The target is the peptidase A2 domain-containing protein from Phellinidium pouzarii.

Target sequence: MRIPVQVKVYGQTVLSNALIDSGAEGKFIDSKFVTKHRIPVRKLVKPIPVHNVDGTPNQNGTITHYTLRPLLFGNKLTMAFLLVTSLGKEDIILGLPWLKQRNPLINWKEGTISIR

Starting nanobody, numbered sequentially along the chain: QVQLQESGGGLVQAGGSLRLSCAASGISISDNVLAWYRQTPGKQRERIAIIFPDDLTQYVDSVKGRFTISRDDAKNTMYLQMNSLIPEDTAVYYCNLEKYNPLGPREFWGRGTQVTVSS

This is the structural model for those sequences.
């Protein structure tokens, strides 16, 4: 399920979609998307190692940065902490930690989500 | 230790104005999310205004155009300018600070200040 999201960057708005994925163990933003839109990043105190599904080290190897920006979902503005890594075709993935934190109302039949 | 202290509440006639202040100590406001909430007896606490580090603001419809949230980083203080007050604005007003870190957000609350709007 993908939902529209606006990323707020100091007077600018970047339009995107977030993939809602309960199988993901984190909240992520794509590194190419960050670079393309010059989204501010901050360095993690402790880098986080990353492995591919097959157990091999990921090409990026280690997550070293995060973003901390307001996200707009419909009319609800929330601050989001997102780990910067390569996501392939996705811009933003919101996994289980985000679902636990927000506990949104999801209508799977209609493909809609309401942020609380 | 973090402490938030509201001030500026009181009794005001309908149509009047008040400015609430929330002074923070033990934490800087400049990188954090700040909000005003209000609560009337028997109702849930409602967030009425929020301000983000890059000065984005959002208001509930009932206060849009009448209330303005702002901050003064040098004084480490947040404000709520409340104009055109109506009796429905009578409530206890709370300041809220939300600090984000890799382990998730952490919230801090003030003790609240009473605002009473008479007709």
């Amino acid at each position: 399920m993908r939902i529209p999201v606006q990323v707020k960057v100091y007077g600018q708005t970047v339009l995107s979609n977030a993939l809602i994925d309960s199988g993901a163990e984190g909240k992520f933003i794509d590194s190419k998307f960050v670079t393309k839109h010059r989204i501010p990043v901050r360095k993690l105190v402790k880098p986080i190692p990353v492995h591919n599904v097959d157990g091999t080290p990921n090409q990026n190897g280690t997550i070293t940065h995060y973003t901390l920006r307001p996200l707009l979902f419909g009319n609800k503005l929330t601050m989001a902490f997102l780990l910067v890594t390569s996501l392939g075709k996705e811009d933003i993935i919101l996994g289980l930690p985000w679902l636990k934190q927000r506990n949104p109302l999801i209508n799977w039949k209609e493909g809609t989500i309401s942020i609380r | 230790q973090v402490q938030l202290q509201e001030s500026g509440g009181g009794l005001v006639q309908a149509g009047g104005s008040l400015r609430l202040s929330c002074a923070a100590s033990g934490i800087s406001i400049s990188d954090n999310v700040l909000a005003w909430y209000r609560q009337t007896p028997g109702k849930q606490r409602e967030r009425i205004a929020i301000i983000f580090p890059d000065d984005l603001t959002q208001y509930v419809d009932s206060v849009k155009g009448r209330f303005t949230i702002s901050r003064d980083d040098a004084k480490n203080t947040m404000y709520l300018q409340m104009n055109s007050l109506i009796p429905e604005d009578t409530a206890v007003y709370y300041c809220n600070l939300e600090k984000y870190n890799p382990l998730g957000p952490r919230e801090f609350w003030g003790r609240g200040t009473q605002v009473t709007v008479s007709s």

All structures and outcomes here are computed predictions, not measurements.

For the Y100E mutant, the interface with the target is predicted to bind better. Y100, in CDR3, rests against target L68 and M79. Glutamate keeps those contacts, reaches A80 and F81, and forms salt bridges with target K27 and R102. A flexible polar side chain probably suits this positively charged spot better than an aromatic ring. The mutant becomes the current lead.

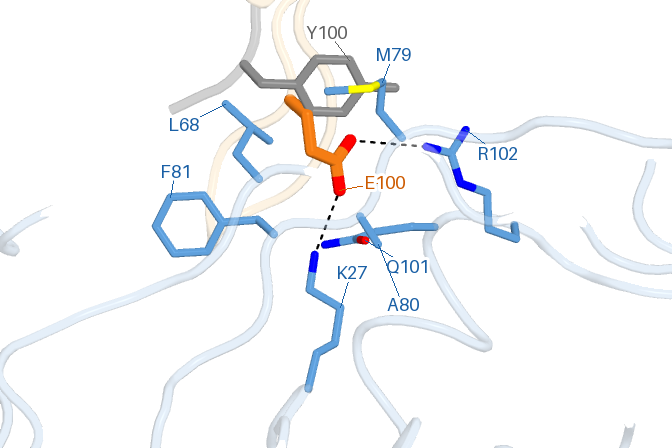
Y100E near target K27, L68, M79 and R102, with the old side chain gray, the new one orange and target residues blue. The close-ups each come from a single predicted structure, whose polar contacts are dashed; the text goes by what most predictions agree on, which may be fewer bonds.

The F52L mutant is built from the current lead. Toward the target, it is predicted to be the weaker binder. Phenylalanine and leucine at this CDR2 position both lie against target P70, L77, T78 and M79, so the contacts do not explain the loss. The lead keeps F52.

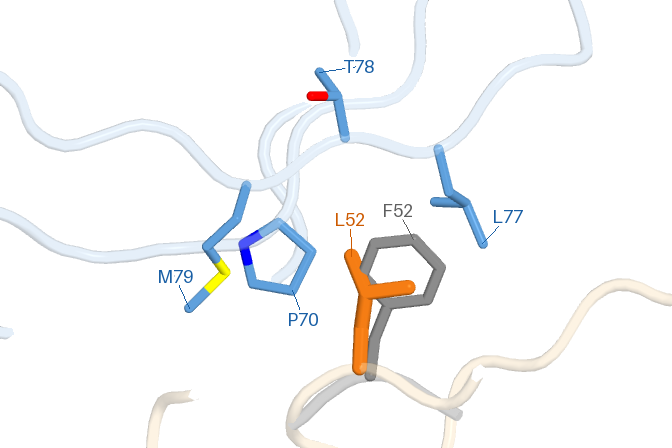
F52L beside target P70, L77, T78 and M79.

Within the binder, combining F52L and D54E greatly decreases predicted affinity. In the lead's CDR2, F52 covers the patch around target M79, while D54 hydrogen bonds to the backbone of target Y10 and pairs with R69. The mutant cannot be placed reliably on the target, leaving its contacts unknown. It is set aside.

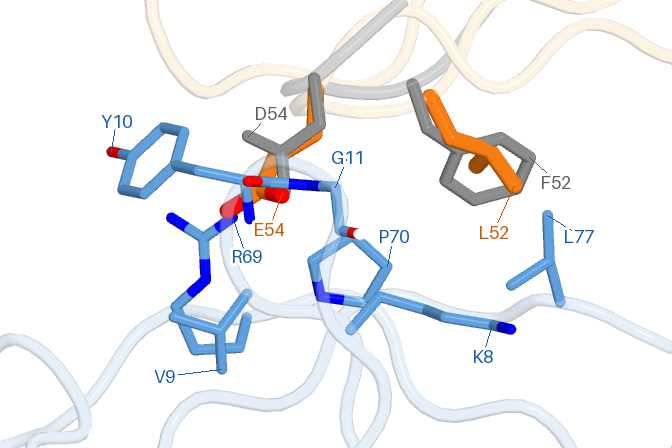
D54E and F52L laid onto the lead's pose, with target Y10, R69, P70 and L77.

For the D54E and P105S mutant, the interface is predicted to bind better. E54 retains aspartate's charge and its contacts with target Y10 and R69. In CDR3, P105 only leans on target Q101, whereas serine hydrogen bonds to it. Binder E100 also gains a hydrogen bond to Q101, and binder L103 meets target P97. The added CDR3 contacts may explain the gain, but neither mutation can be credited alone. Both enter the current lead.

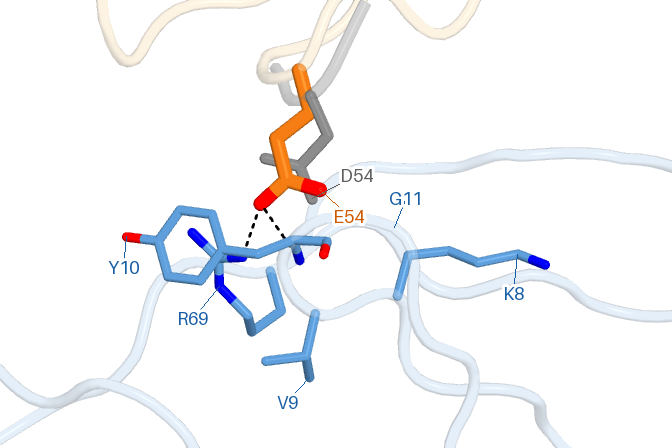
D54E among target K8, V9, Y10, G11 and R69.

The Q58D and S105P mutant, built from this lead, is predicted to be much the weaker binder. Q58, in CDR2, hydrogen bonds to the backbone of target N75 and L77, while the shorter aspartate makes no lasting contact. Proline removes the hydrogen bond from position 105 to target Q101. Binder E100 and N101 also lose their hydrogen bonds to target Q101 and K27, respectively, and binder L103 leaves target P97. Either loop could be responsible, and the lead stands.

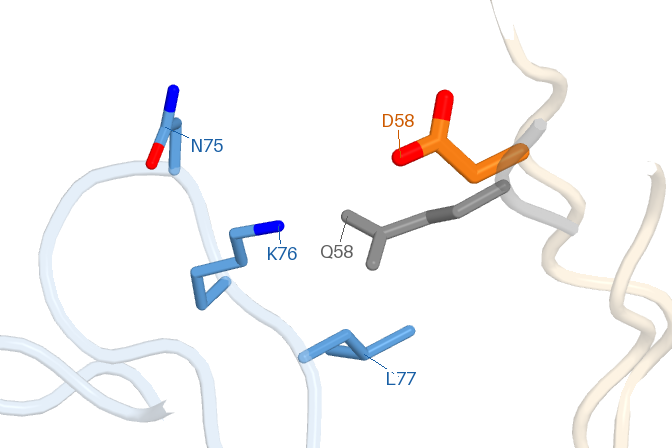
Q58D beside target N75, K76 and L77.

Within the binder, the E54D and E100Y reversions sharply decrease predicted affinity. D54 still pairs with target R69 but loses the hydrogen bond to the Y10 backbone. Y100 hydrogen bonds to target R102 but, being uncharged, cannot replace the salt bridges to K27 and R102. This agrees with the earlier preference for glutamate over tyrosine, though D54 may contribute. Neither reversion is kept.

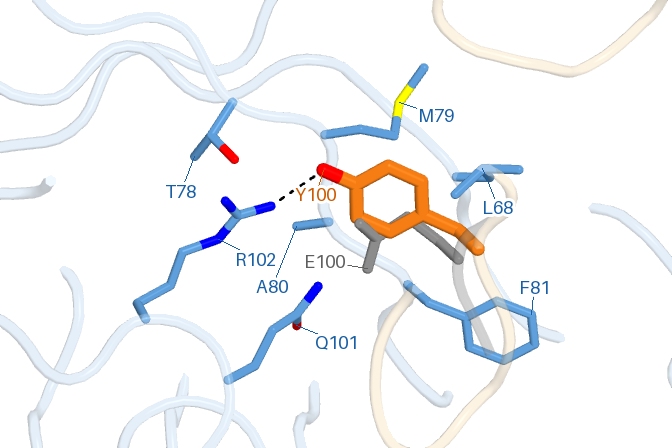
E100Y among target L68, M79, Q101 and R102.

For the F52E and G104L mutant, the interface is predicted to bind far worse. In the lead, F52 sits on target L77, T78 and M79, and G104 in CDR3 just grazes target K27 and Q101. No dependable bound structure emerges for the mutant. A charge on a largely nonpolar patch could be costly, as could replacing a flexible glycine, but both ideas are conjecture. The lead is unchanged.

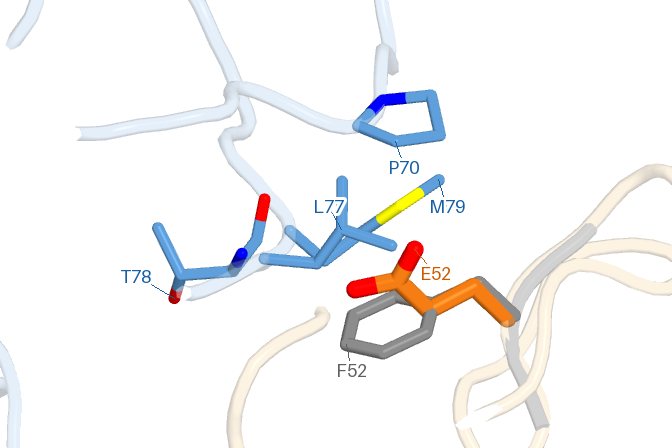
F52E laid onto the lead's pose, with target P70, L77, T78 and M79.

The Q58E mutant is built from the current lead and is predicted to be neither stronger nor weaker. Glutamate loses the hydrogen bond to the backbone of target N75, but still lies against L77 and bonds to its backbone. Since aspartate loses touch here, reach may matter more than charge. Q58 stays.

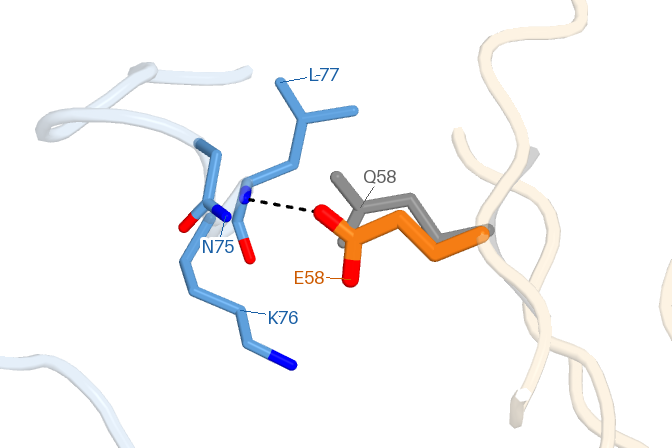
Q58E beside target N75, K76 and L77.

Within the binder, the P102I mutation leaves predicted affinity about the same. P102, in CDR3, touches target I48 and F81, and isoleucine extends to L83 as well. This hydrophobic patch seems to accept either side chain, with no clear benefit from the added contact. The lead keeps proline.

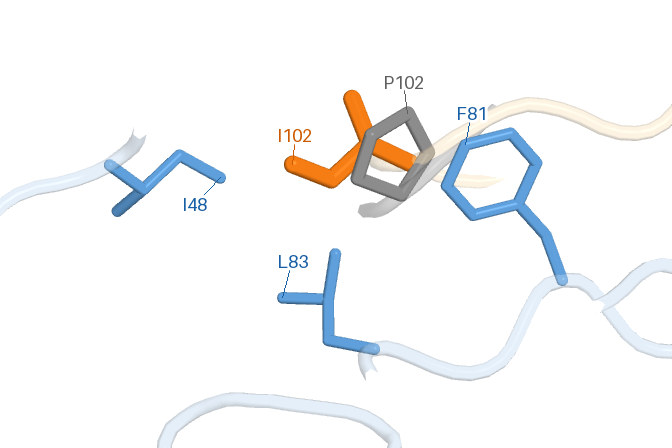
P102I with target I48, F81 and L83.

For the F52W and E98T mutant, the interface is predicted to bind worse. The larger W52 keeps target L77 and M79 but loses T78, and binder Q58 loses its hydrogen bond to target N75 and its packing against L77. In CDR3, threonine gives up the salt bridge from E98 to target R102. Extra bulk, lost charge or both may be to blame, and the pair is dropped.

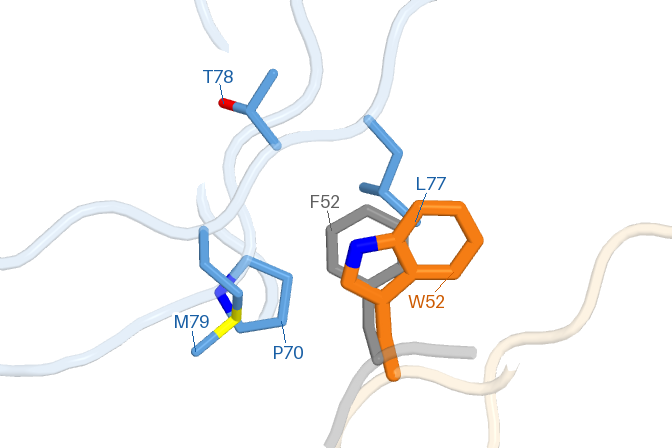
F52W beside target P70, L77, T78 and M79.

The D31W and S105L mutant, made from the current lead, is predicted to be by far the weaker binder. In CDR1, D31 forms a salt bridge with target R42 and touches L68. Tryptophan spreads over target P40 to R42 and Y66 to L68, but has no charge to pair. L105 loses the hydrogen bond to target Q101, and binder E98 and Q58 lose their bonds to target R102 and N75, respectively. Broader packing apparently fails to repay these polar losses, and the lead stands.

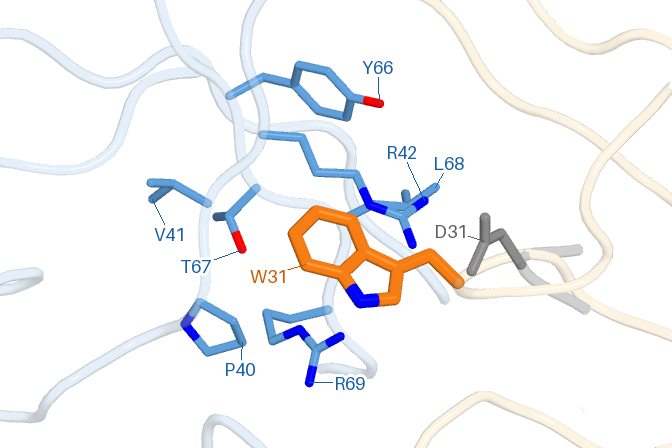
D31W among target P40, R42, Y66 and L68.

Within the binder, the P102F mutation does not appreciably alter predicted affinity. The ring keeps target F81 and trades I48 for L83. As with isoleucine, the site appears to tolerate a larger nonpolar residue without rewarding size alone. The mutation is not carried forward.

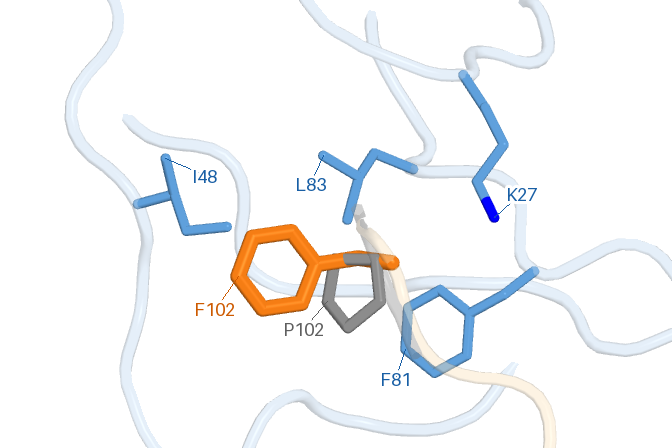
P102F with target K27, I48, F81 and L83.

For the L56F and Q58D mutant, the interface is predicted to bind worse. F56, in CDR2, touches target K8, P70 and L77 just as leucine does, while D58 again loses hold of target N75 and L77. The missing backbone hydrogen bonds are a plausible cause, although neither mutation is tested alone. Both are discarded.

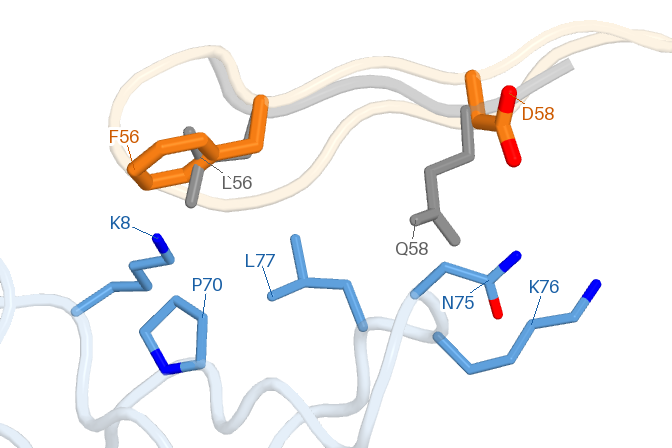
L56F and Q58D with target K8, P70, N75 and L77.

The E54D and E100F mutant is built from the current lead. Toward the target, it is predicted to be much weaker. This time D54 preserves the contacts with target Y10 and R69. F100 still rests on target L68 and M79 but cannot bond to K27, Q101 or R102, and binder E98 also loses its salt bridge to R102. This again suggests that a ring suits position 100 poorly, though E54D may share the cost. The lead is unchanged.

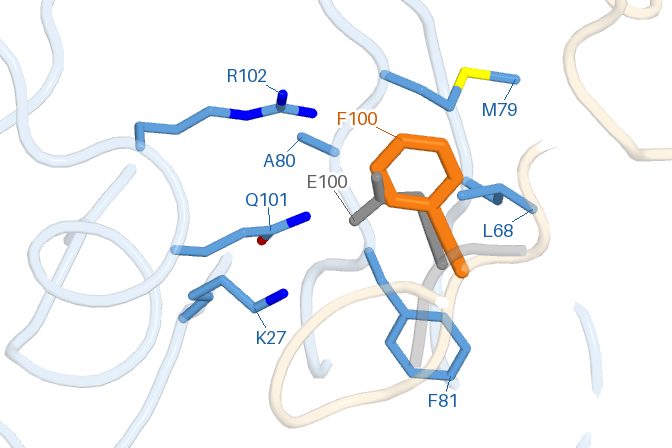
E100F among target K27, L68, M79, Q101 and R102.

Within the binder, combining F52L and P102M increases predicted affinity. L52 touches target P70 in addition to the L77, T78 and M79 that F52 covers in the lead. M102 keeps target I48 and F81 and adds L83, while binder E54 gains a hydrogen bond to the backbone of target G11. Flexible methionine may fit its patch well, yet isoleucine reaches the same residues without benefit, and F52L alone is unfavorable in an earlier lead. The contacts therefore do not fully explain the gain, which belongs to the pair. This mutant becomes the current lead.

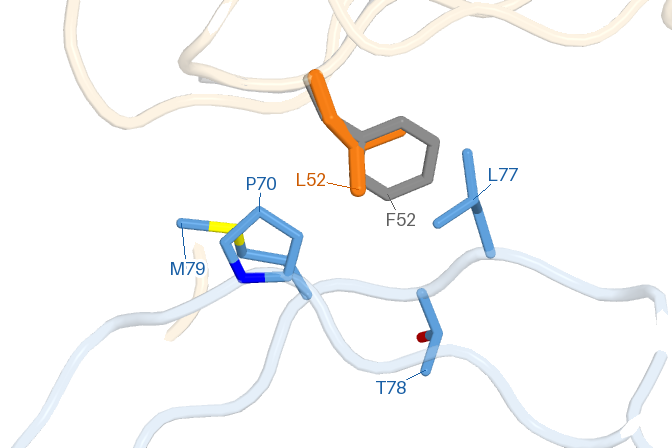
F52L with target P70, L77, T78 and M79.

For the E100S mutant, the interface is predicted to bind about as well as the new lead's. Serine gives up the salt bridges to target K27 and R102 and the hydrogen bond to Q101, but stays against M79 and bonds to its backbone. The charge thus appears dispensable here, and the earlier gain from Y100E may owe something to removing the ring. E100 stays.

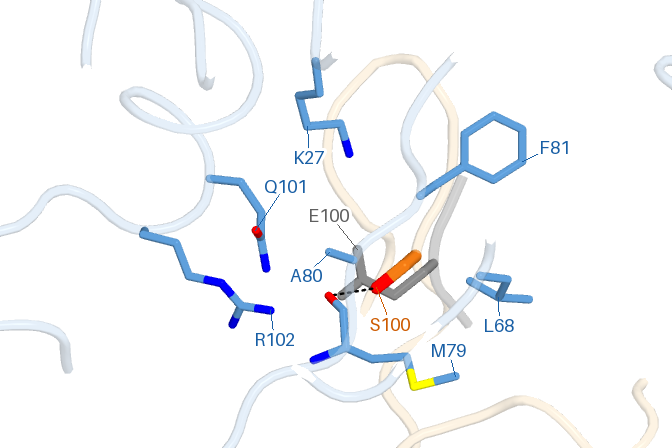
E100S among target K27, M79, Q101 and R102.

The P53W and N101S mutant, built from the current lead, is predicted to be a far weaker binder. P53, in CDR2, touches target M79, and tryptophan extends to R42 and L68. Binder D31 loses its contact with L68, and binder E54 and Q58 lose hydrogen bonds to target G11 and L77, respectively. In CDR3, the backbone of residue 101 still bonds to target K27. Replacing a rigid proline with a bulky ring may unsettle CDR2, though N101S could also matter. Neither is kept.

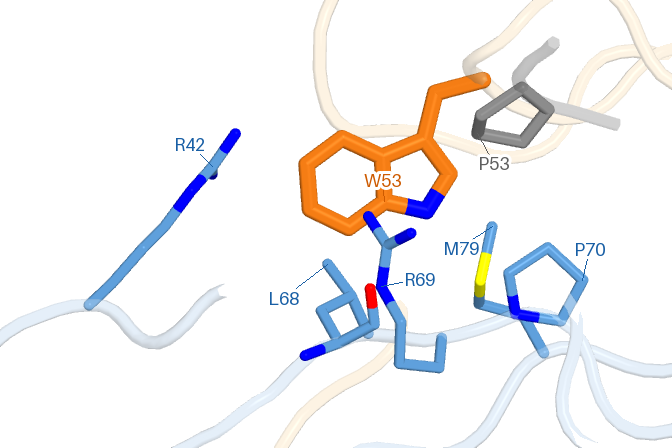
P53W beside target R42, L68 and M79.

Within the binder, L52P and L56W together greatly decrease predicted affinity. P52 holds target P70 and L77 but loses T78 and M79, and W56 exchanges target P70 for L72. Binder Q58 also lets go of target L77. Proline's constrained backbone and tryptophan's bulk may distort the fit of CDR2, and the lead stands.

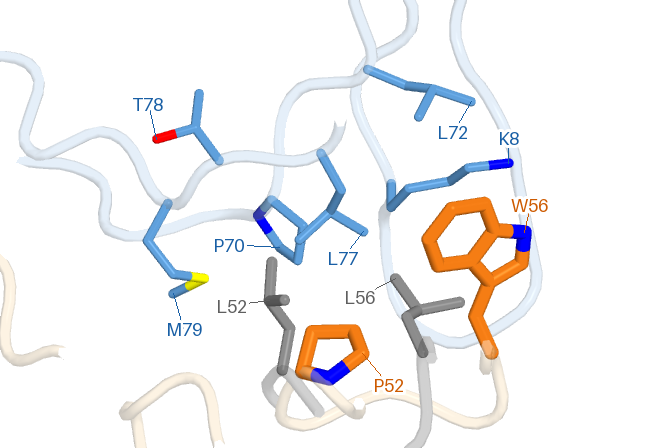
L56W and L52P with target K8, P70, L72, L77, T78 and M79.

The best design overall carries F52L, D54E, Y100E, P102M and P105S. It is predicted to bind far better than the starting nanobody, with a confidently modelled interface.

Final sequence: QVQLQESGGGLVQAGGSLRLSCAASGISISDNVLAWYRQTPGKQRERIAIILPEDLTQYVDSVKGRFTISRDDAKNTMYLQMNSLIPEDTAVYYCNLEKENMLGSREFWGRGTQVTVSS

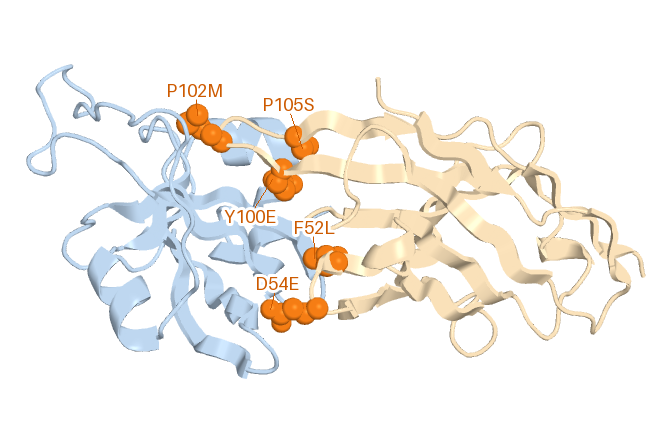
The whole final complex, with the target pale blue, the binder pale orange and the side chains that differ from the start as orange spheres.

The predictions favor a binder that covers the target's nonpolar surface around P70, L77 and M79 with moderately sized side chains: V33, L52, P53 and L56. Leucine at 52 is favored only in the design that also carries M102. The target's I48, F81 and L83 patch accepts several nonpolar residues at binder position 102.

Around this core, the predictions favor acidic residues facing the target's basic ones: binder D31 with target R42, E54 with R69, E98 with R102, and E100 with K27 and R102, although serine serves about equally at 100. Binder position 58 does best with the reach of glutamine or glutamate toward the target backbone, and serine at 105 is favored as introduced alongside E54.

The clearest thing to avoid is an aromatic ring at binder position 100. On the evidence of paired mutations only, the predictions also disfavor aspartate at 58, glutamate or proline at 52, loss of the acid at 98, and tryptophan at 31, 52, 53 or 56, even where it touches more of the target.